User: How does this nanobody sit on its target, a DUF6471 domain-containing protein from Pseudomonadota?

Target: MAAKGKDWKAKVKGTLKAELKRQGLSYADLAERLSAIGVKDNELNIKNKINRGTFTAIFLFQCLEAIGCRTIHLENL

Starting design: EVQLVESGGGVVQPGGSLRLSCVASRITDGIQFIAWYRQTPGNQRDWLATILESGSERYADSVKGRFTVSRDNAKNTVYLQMNSLRPEDTALYYCRDFFLRYWGQGTLVTVSS

Folding the sequences together gives this model.
Amino acid sequence: MAAKGKDWKAKVKGTLKAELKRQGLSYADLAERLSAIGVKDNELNIKNKINRGTFTAIFLFQCLEAIGCRTIHLENL
Amino acid sequence: EVQLVESGGGVVQPGGSLRLSCVASRITDGIQFIAWYRQTPGNQRDWLATILESGSERYADSVKGRFTVSRDNAKNTVYLQMNSLRPEDTALYYCRDFFLRYWGQGTLVTVSS
């Protein structure tokens, strides 16, 4: 059960942003990796999706696959 | 330092086959996220196929069913098997590891009647 008052939009985008930062990956790098797994999108659209925090779970999993992230630790949210 | 060297290019007739190799020298153990691209003069490099660390394969629609990517961990090598080649497949072929930020010289494939 999620605690009352949690901002899940911020937590989801923060998770993805933190992983990109940990790996030293720019949004341009992410766009290139996404294109190499058949996900057609451009750097600006990717940046906007991530900053809004309204991206789909599908997009999140595509990003995680493209950057080689095999685990997410929910205990850190 | 990690380097990638492409090989196996050559001249082949339409309908023929070639197998390209991409050999990685590694700083660490393990297969990396390797993708194949091709480029014709005056154009951007086109993505063709990727083999992920998991072993999952992804293909561009233009080559699906004709090209197969694979790897041999013992040789630190990723292969691109190209079948049913067409003149439109004539290009300089590159492999790329996504931790590298440069392109090699590539290997030339010419499909001519």
């Amino acid at each position: 059960m999620a605690a009352k008052g949690k901002d899940w939009k911020a937590k989801v985008k923060g998770t993805l942003k933190a992983e990109l930062k940990r790996q030293g990956l720019s949004y341009a790098d992410l766009a290139e990796r996404l294109s190499a797994i058949g996900v057609k999108d451009n750097e600006l659209n990717i940046k906007n999706k991530i900053n809004r925090g309204t991206f789909t779970a599908i997009f999140l999993f595509q990003c995680l696959e493209a950057i080689g992230c095999r685990t997410i630790h929910l205990e850190n949210l | 330092e990690v380097q990638l060297v492409e090989s196996g290019g050559g001249v082949v007739q339409p309908g023929g086959s070639l197998r390209l190799s991409c050999v990685a020298s590694r700083i660490t153990d393990g297969i990396q996220f390797i993708a194949w691209y091709r480029q014709t003069p005056g154009n951007q490099r086109d993505w063709l196929a990727t083999i992920l660390e998991s072993g999952s394969e992804r293909y561009a629609d233009s080559v699906k069913g004709r090209f197969t990517v694979s790897r041999d961990n013992a040789k630190n090598t990723v292969y691109l098997q190209m079948n049913s080649l067409r003149p439109e497949d004539t290009a300089l072929y590159y492999c790329r590891d996504f931790f590298l930020r440069y392109w090699g010289q590539g290997t030339l494939v010419t499909v001519s009647s």

Reply: It lies against a mostly helical patch. The binder's Phe33, Trp47, Thr50 and Phe98 gather around the target's Ala36 and Ile37, while its Arg58, Arg96 and Arg101 form salt bridges to the target's Glu65, Glu32 and Asp29, respectively. Numbering runs sequentially along each chain, not by an antibody scheme. All structures and effects on binding here are computed by a structure prediction model, not measured.

User: The first round swaps those arginines and Thr50, which hydrogen-bonds to the target's Ala36 backbone. What's the predicted effect of T50S, R58S, R96S and R101L on binding?

Reply: Strongly negative, and the model cannot place the variant reliably. Losing the charges that face the target's acidic residues is a plausible cause, though no single substitution can be blamed.

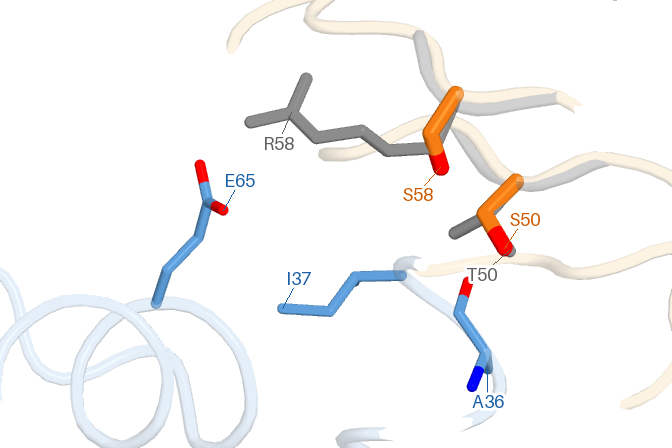
R58S and T50S overlaid on the earlier pose near target Ala36, Ile37 and Glu65, with old side chains gray, new ones orange and target residues blue. Throughout, dashed lines are the polar contacts of just the one model drawn; the text counts only contacts that most of the models share.

User: Phe33 rests on the target's Ile37 and Ala66, and Arg58 on Ile37 and Glu65. Glu53 and Phe99 only graze its Arg70 and Arg33, respectively. Do F33E, E53D, R58G and F99W improve binding?

Reply: No, predicted binding is far worse, with no dependable pose. Putting a charge against a nonpolar patch and removing the side chain at 58 could both be costly.

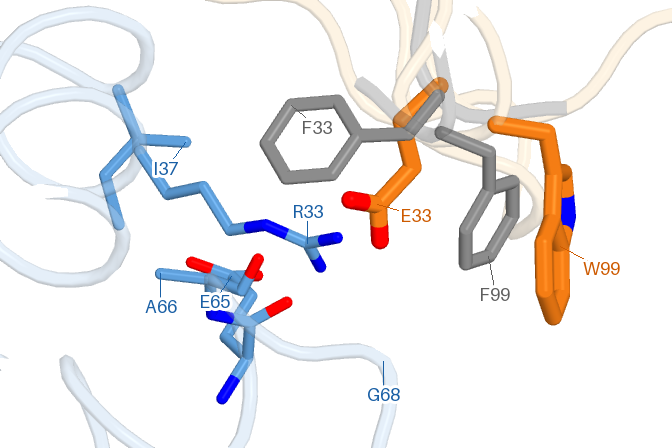
F33E and F99W overlaid on the earlier pose near target Arg33, Ile37, Glu65, Ala66 and Gly68.

User: Leu52, in CDR2, leans against the target's Glu65. Is L52R harmful or helpful?

Reply: Very harmful in the prediction, which finds no convincing arrangement. Arginine might seem a natural partner for glutamate, but this spot probably suits a compact nonpolar side chain.

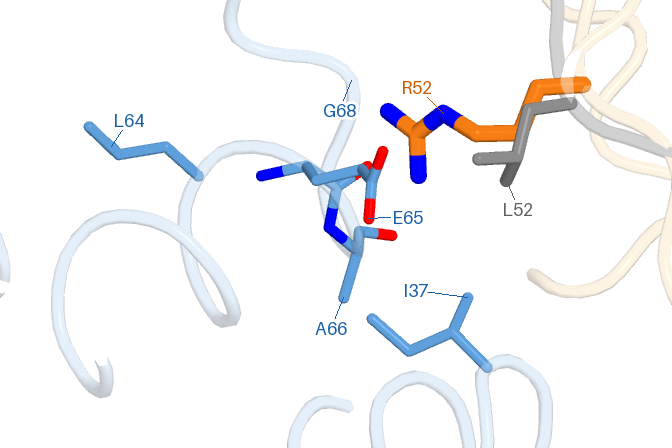
L52R overlaid on the earlier pose near target Ile37, Leu64, Glu65, Ala66 and Gly68.

User: Is a variant with T50F, L52S, R58Y and R101K worth synthesizing for tighter binding? The old residues meet the target's Ala36 backbone, Glu65, Ile37 and Asp29.

Reply: No, it is predicted to bind far worse, and its placement is uncertain. A ring at 50 may crowd the interface and serine at 52 may leave a gap, but the effects can't be separated.

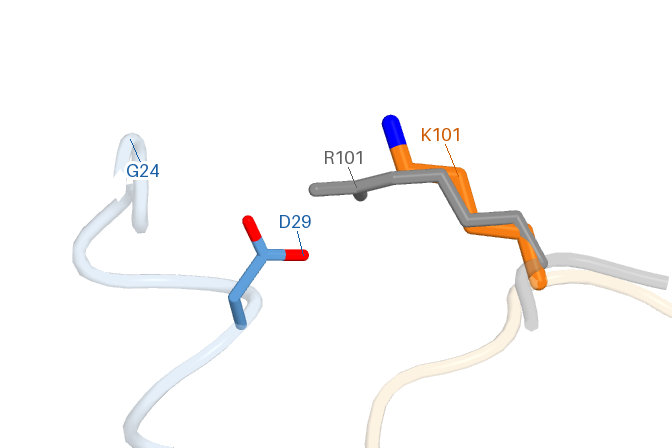
R101K overlaid on the earlier pose near target Gly24 and Asp29.

User: The binder's Ala35, in CDR1, just brushes the target's Ala36. What's the expected effect of A35G?

Reply: Negative, with no trustworthy pose. So faint a contact hardly explains it; the methyl group may support the nanobody's own packing.

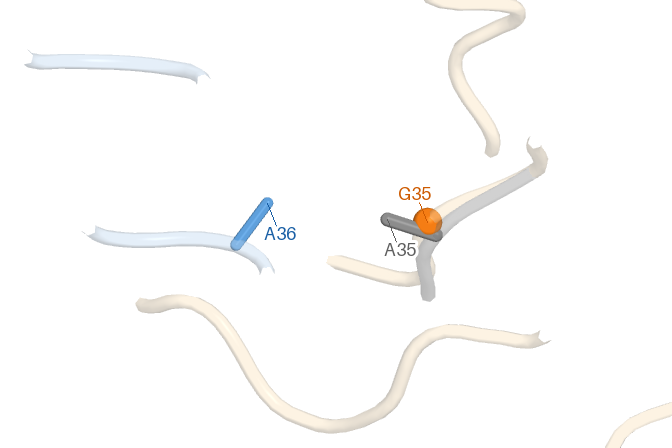
A35G beside target Ala36.

User: Phe98 lies along the target's Glu32, Arg33 and Ala36, and its backbone hydrogen-bonds to Arg33. Phe33 covers the target's Ile37 and Ala66, while Arg96 and Arg101 pair with Glu32 and Asp29. Do F33Y, R96I, F98R and R101K improve binding?

Reply: No, modelled binding is much worse and the complex is poorly defined. Possibly isoleucine leaves the target's Glu32 unpaired, or the new arginine is repelled by the target's Arg33.

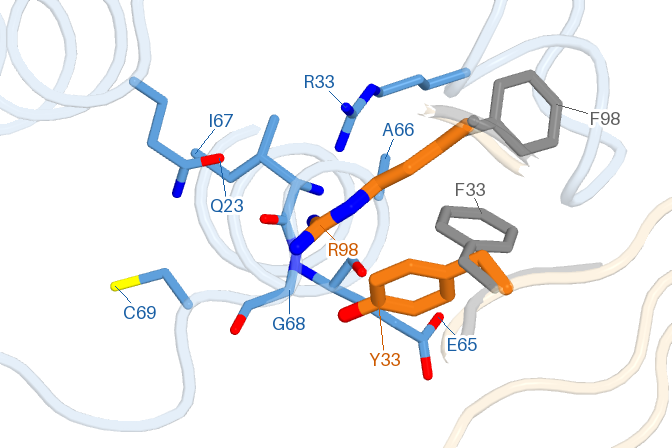
F98R and F33Y overlaid on the earlier pose near target Gln23, Arg33, Glu65, Ala66, Ile67, Gly68 and Cys69.

User: Thr50 bonds to the target's Ala36 backbone, and Glu53 skims its Arg70. Are T50P and E53S harmful or helpful together?

Reply: Very harmful, by prediction, with no settled pose. Proline lacks threonine's hydroxyl and may distort the strand, though losing the charge at 53 could also matter.

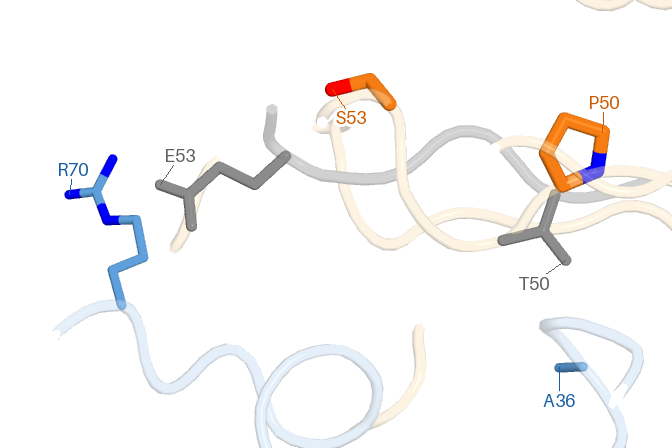
T50P and E53S overlaid on the earlier pose near target Ala36 and Arg70.

User: Phe99, in CDR3, makes only glancing contact with the target's Arg33. Is F99G worth synthesizing?

Reply: Likely yes. Predicted binding improves, and this becomes the working design. Gly99 is just as marginal a partner for that arginine, so contacts don't explain the gain. Perhaps the loop settles more easily without a bulky ring.

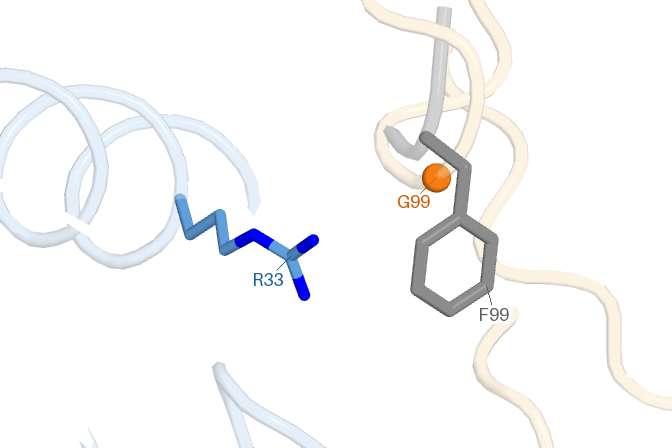
F99G beside target Arg33.

User: Arg58 lies over the target's Ile37 and forms a salt bridge with its Glu65. What's the predicted effect of R58Y on its own?

Reply: Positive, so it joins F99G in the working design. Tyr58 rests against both target residues and hydrogen-bonds to Glu65. Its ring probably offers a broader packing surface while its hydroxyl keeps a polar link. Its presence in the fourth round shows how a group can mask a useful substitution.

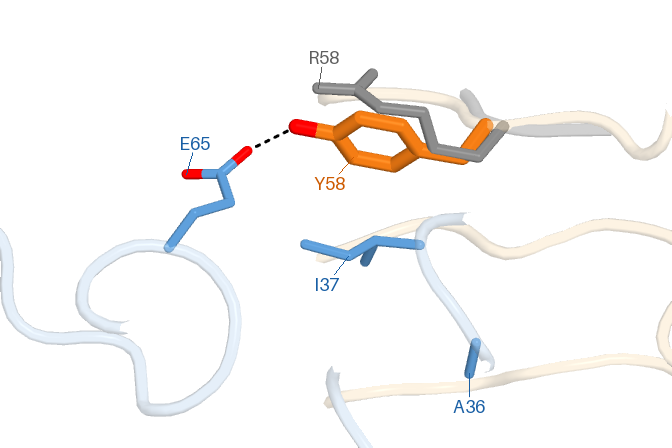
R58Y beside target Ala36, Ile37 and Glu65.

User: Phe33 now touches the target's Arg33, Ala36 and Ala66, and Phe98 its Glu32, Arg33 and Ala36. Thr50 and Arg101 still hold the Ala36 backbone and Asp29. Do F33L, T50V, F98Y and R101K improve binding?

Reply: No, predicted binding falls sharply and the pose is unreliable. Each looks conservative, but valine cannot make threonine's side-chain hydrogen bond, and leucine may cover less than the ring at 33. Neither explanation is tested separately.

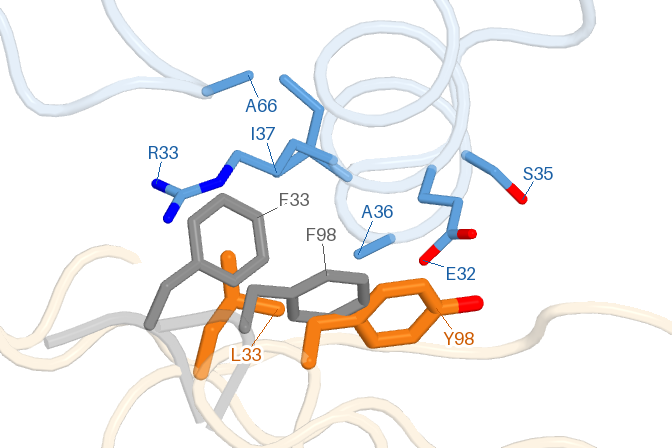
F98Y and F33L near target Glu32, Arg33, Ser35, Ala36, Ile37 and Ala66.

User: Tyr58 contacts the target's Ile37 and hydrogen-bonds to its Glu65. Is Y58L harmful or helpful?

Reply: It is predicted to be very harmful, leaving no credible pose. Tyrosine and arginine can both reach Glu65 with a hydrogen-bond donor, so leucine's shorter, purely nonpolar side chain probably falls short.

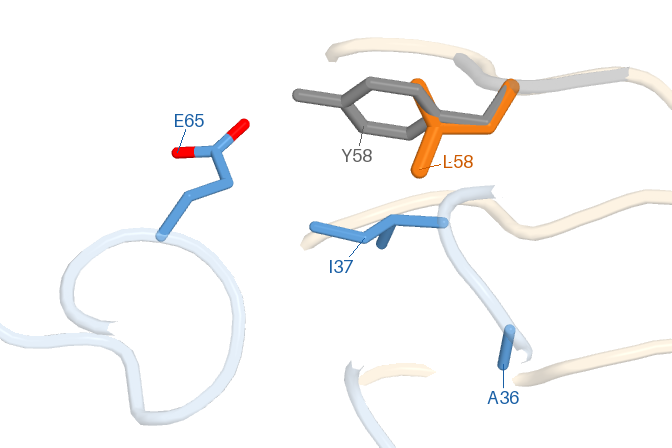
Y58L overlaid on the earlier pose near target Ala36, Ile37 and Glu65.

User: Is T50W worth synthesizing? It changes only the threonine bonded to the target's Ala36 backbone.

Reply: No, it is expected to bind far worse, and the model cannot settle on a complex. Tryptophan drops the hydroxyl and is probably too large for so close an approach. Every variant altering Thr50 has fared badly, but this one isolates the position.

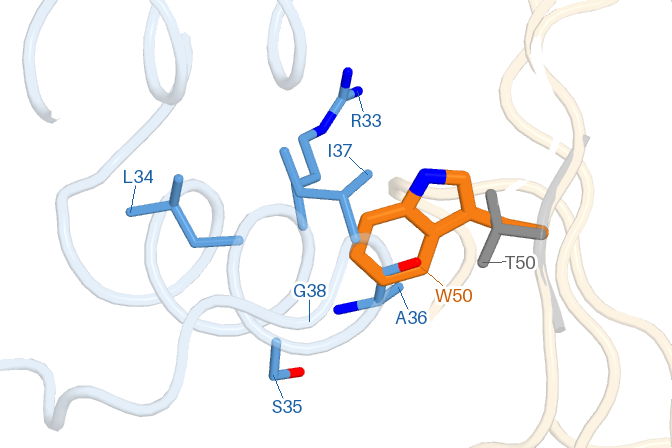
T50W overlaid on the earlier pose near target Arg33, Leu34, Ser35, Ala36, Ile37 and Gly38.

User: Gly99 grazes the target's Arg33, and Leu100 has no consistent target contact. What's the predicted effect of G99Q with L100R?

Reply: Positive, and both enter the working design. Gln99 still only grazes that arginine and Arg100 finds no lasting partner, so the contacts give no explanation. Polar side chains may simply suit this part of the loop.

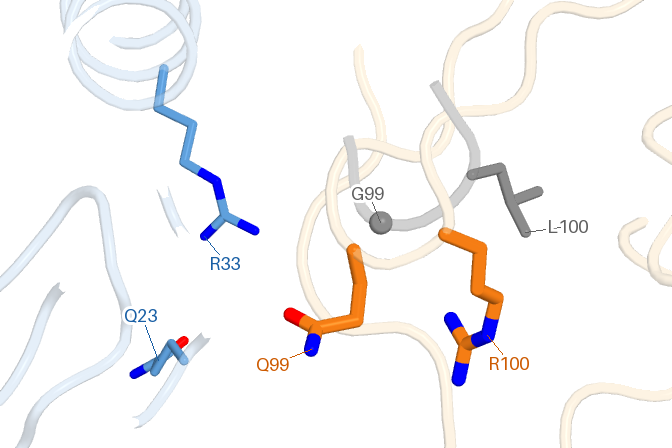
G99Q and L100R near target Gln23 and Arg33.

User: Leu52 still sits against the target's Glu65. Does L52Q improve binding?

Reply: No, it makes predicted binding worse. Gln52 gains a hydrogen bond to the Glu65 backbone, but the binder's Phe33 loses its packing with the target's Ala36 and Ala66. Together with L52R, this suggests leucine helps maintain a nonpolar cluster worth more than the new bond.

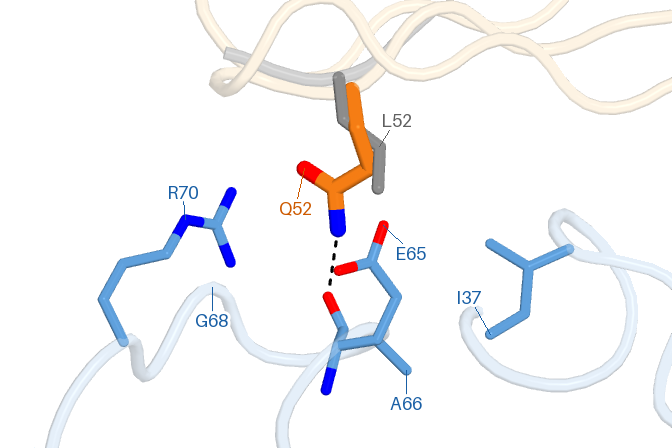
L52Q near target Ile37, Glu65, Ala66, Gly68 and Arg70.

User: Ser56 skims the target's Glu65, and Gln99 its Arg33. Phe98 lies on the target's Glu32, Arg33 and Ala36, with a backbone bond to Arg33. Arg101 pairs with Asp29 and now bonds to the target's Gly24 backbone. Are S56R, F98L, Q99V and R101K harmful or helpful?

Reply: Helpful, according to the model, and all are carried forward. Arg56 lies against Glu65 and forms a salt bridge with it. Leu98 keeps touching Glu32 and Arg33 but gives up Ala36 and the backbone bond. Val99 remains peripheral, and Lys101 keeps Asp29 while losing Gly24. The new salt bridge may outweigh those losses, but the credit belongs to the set.

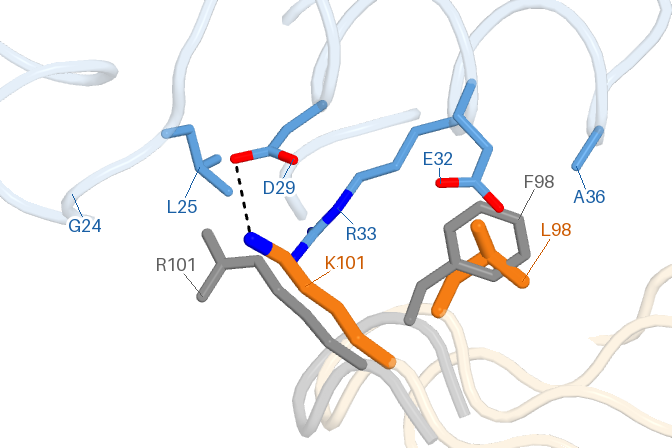
F98L and R101K near target Gly24, Leu25, Asp29, Glu32, Arg33 and Ala36.

User: The binder's Ala35 still lightly touches the target's Ala36. Is A35L worth synthesizing?

Reply: No, it is predicted to bind far worse. Leu35 does press against Ala36, but the binder's Glu53 loses a salt bridge it has by now formed with the target's Arg70. The extra bulk may shift the whole nanobody. Since glycine also fares worse, alanine seems to be the size that fits.

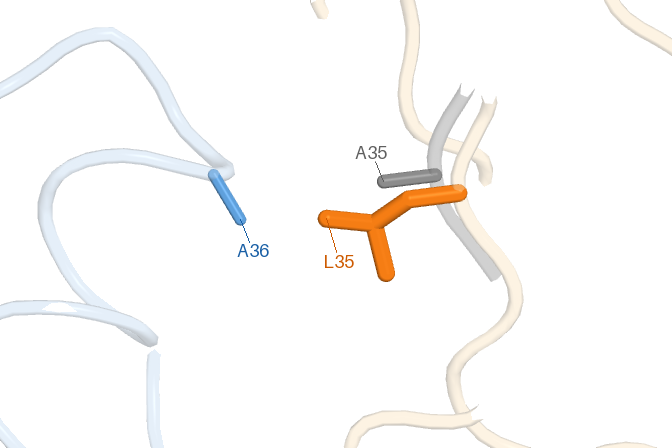
A35L beside target Ala36.

User: Which design comes out best overall?

Reply: The working design from round fifteen, carrying S56R, R58Y, F98L, F99V, L100R and R101K. Its modelled interface is confident, and its predicted binding is far better than the starting design's.

Final design: EVQLVESGGGVVQPGGSLRLSCVASRITDGIQFIAWYRQTPGNQRDWLATILESGREYYADSVKGRFTVSRDNAKNTVYLQMNSLRPEDTALYYCRDLVRKYWGQGTLVTVSS

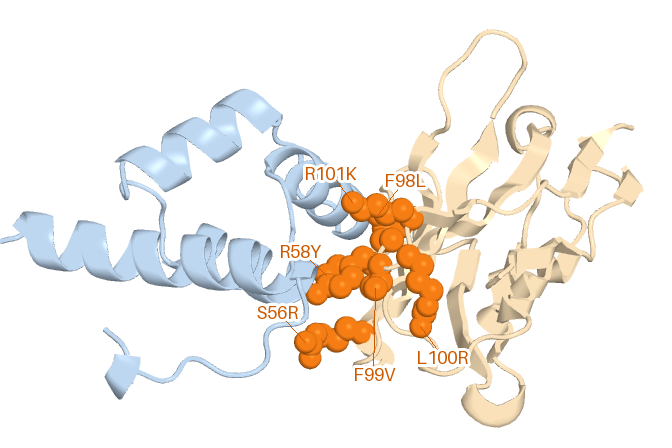
The whole final complex, with the target pale blue, the binder pale orange and side chains that differ from the start as orange spheres.

User: What does this target want from a binder?

Reply: The predictions favor a snug center around the target's Ala36, Ile37 and Ala66. The binder's Phe33 and Trp47 supply aromatic packing, Trp47 and Thr50 hydrogen-bond to the Ala36 backbone, and Ala35 stays small.

Near the target's Glu65, they favor nonpolar leucine at 52 and tyrosine at 58, which both packs and donates a hydrogen bond. Around the rim, the best design matches charges: its Arg56, Arg96, Lys101 and Glu53 meet the target's Glu65, Glu32, Asp29 and Arg70, respectively, while its Leu98 covers the target's Glu32 and Arg33. Those positions were changed only in groups, so their individual worth is less certain.

Positions 99 and 100 contribute little contact and look more adaptable. The predictions argue against bulk at 35 or 50, glycine at 35, polar or charged replacements at 52, and a short nonpolar side chain at 58.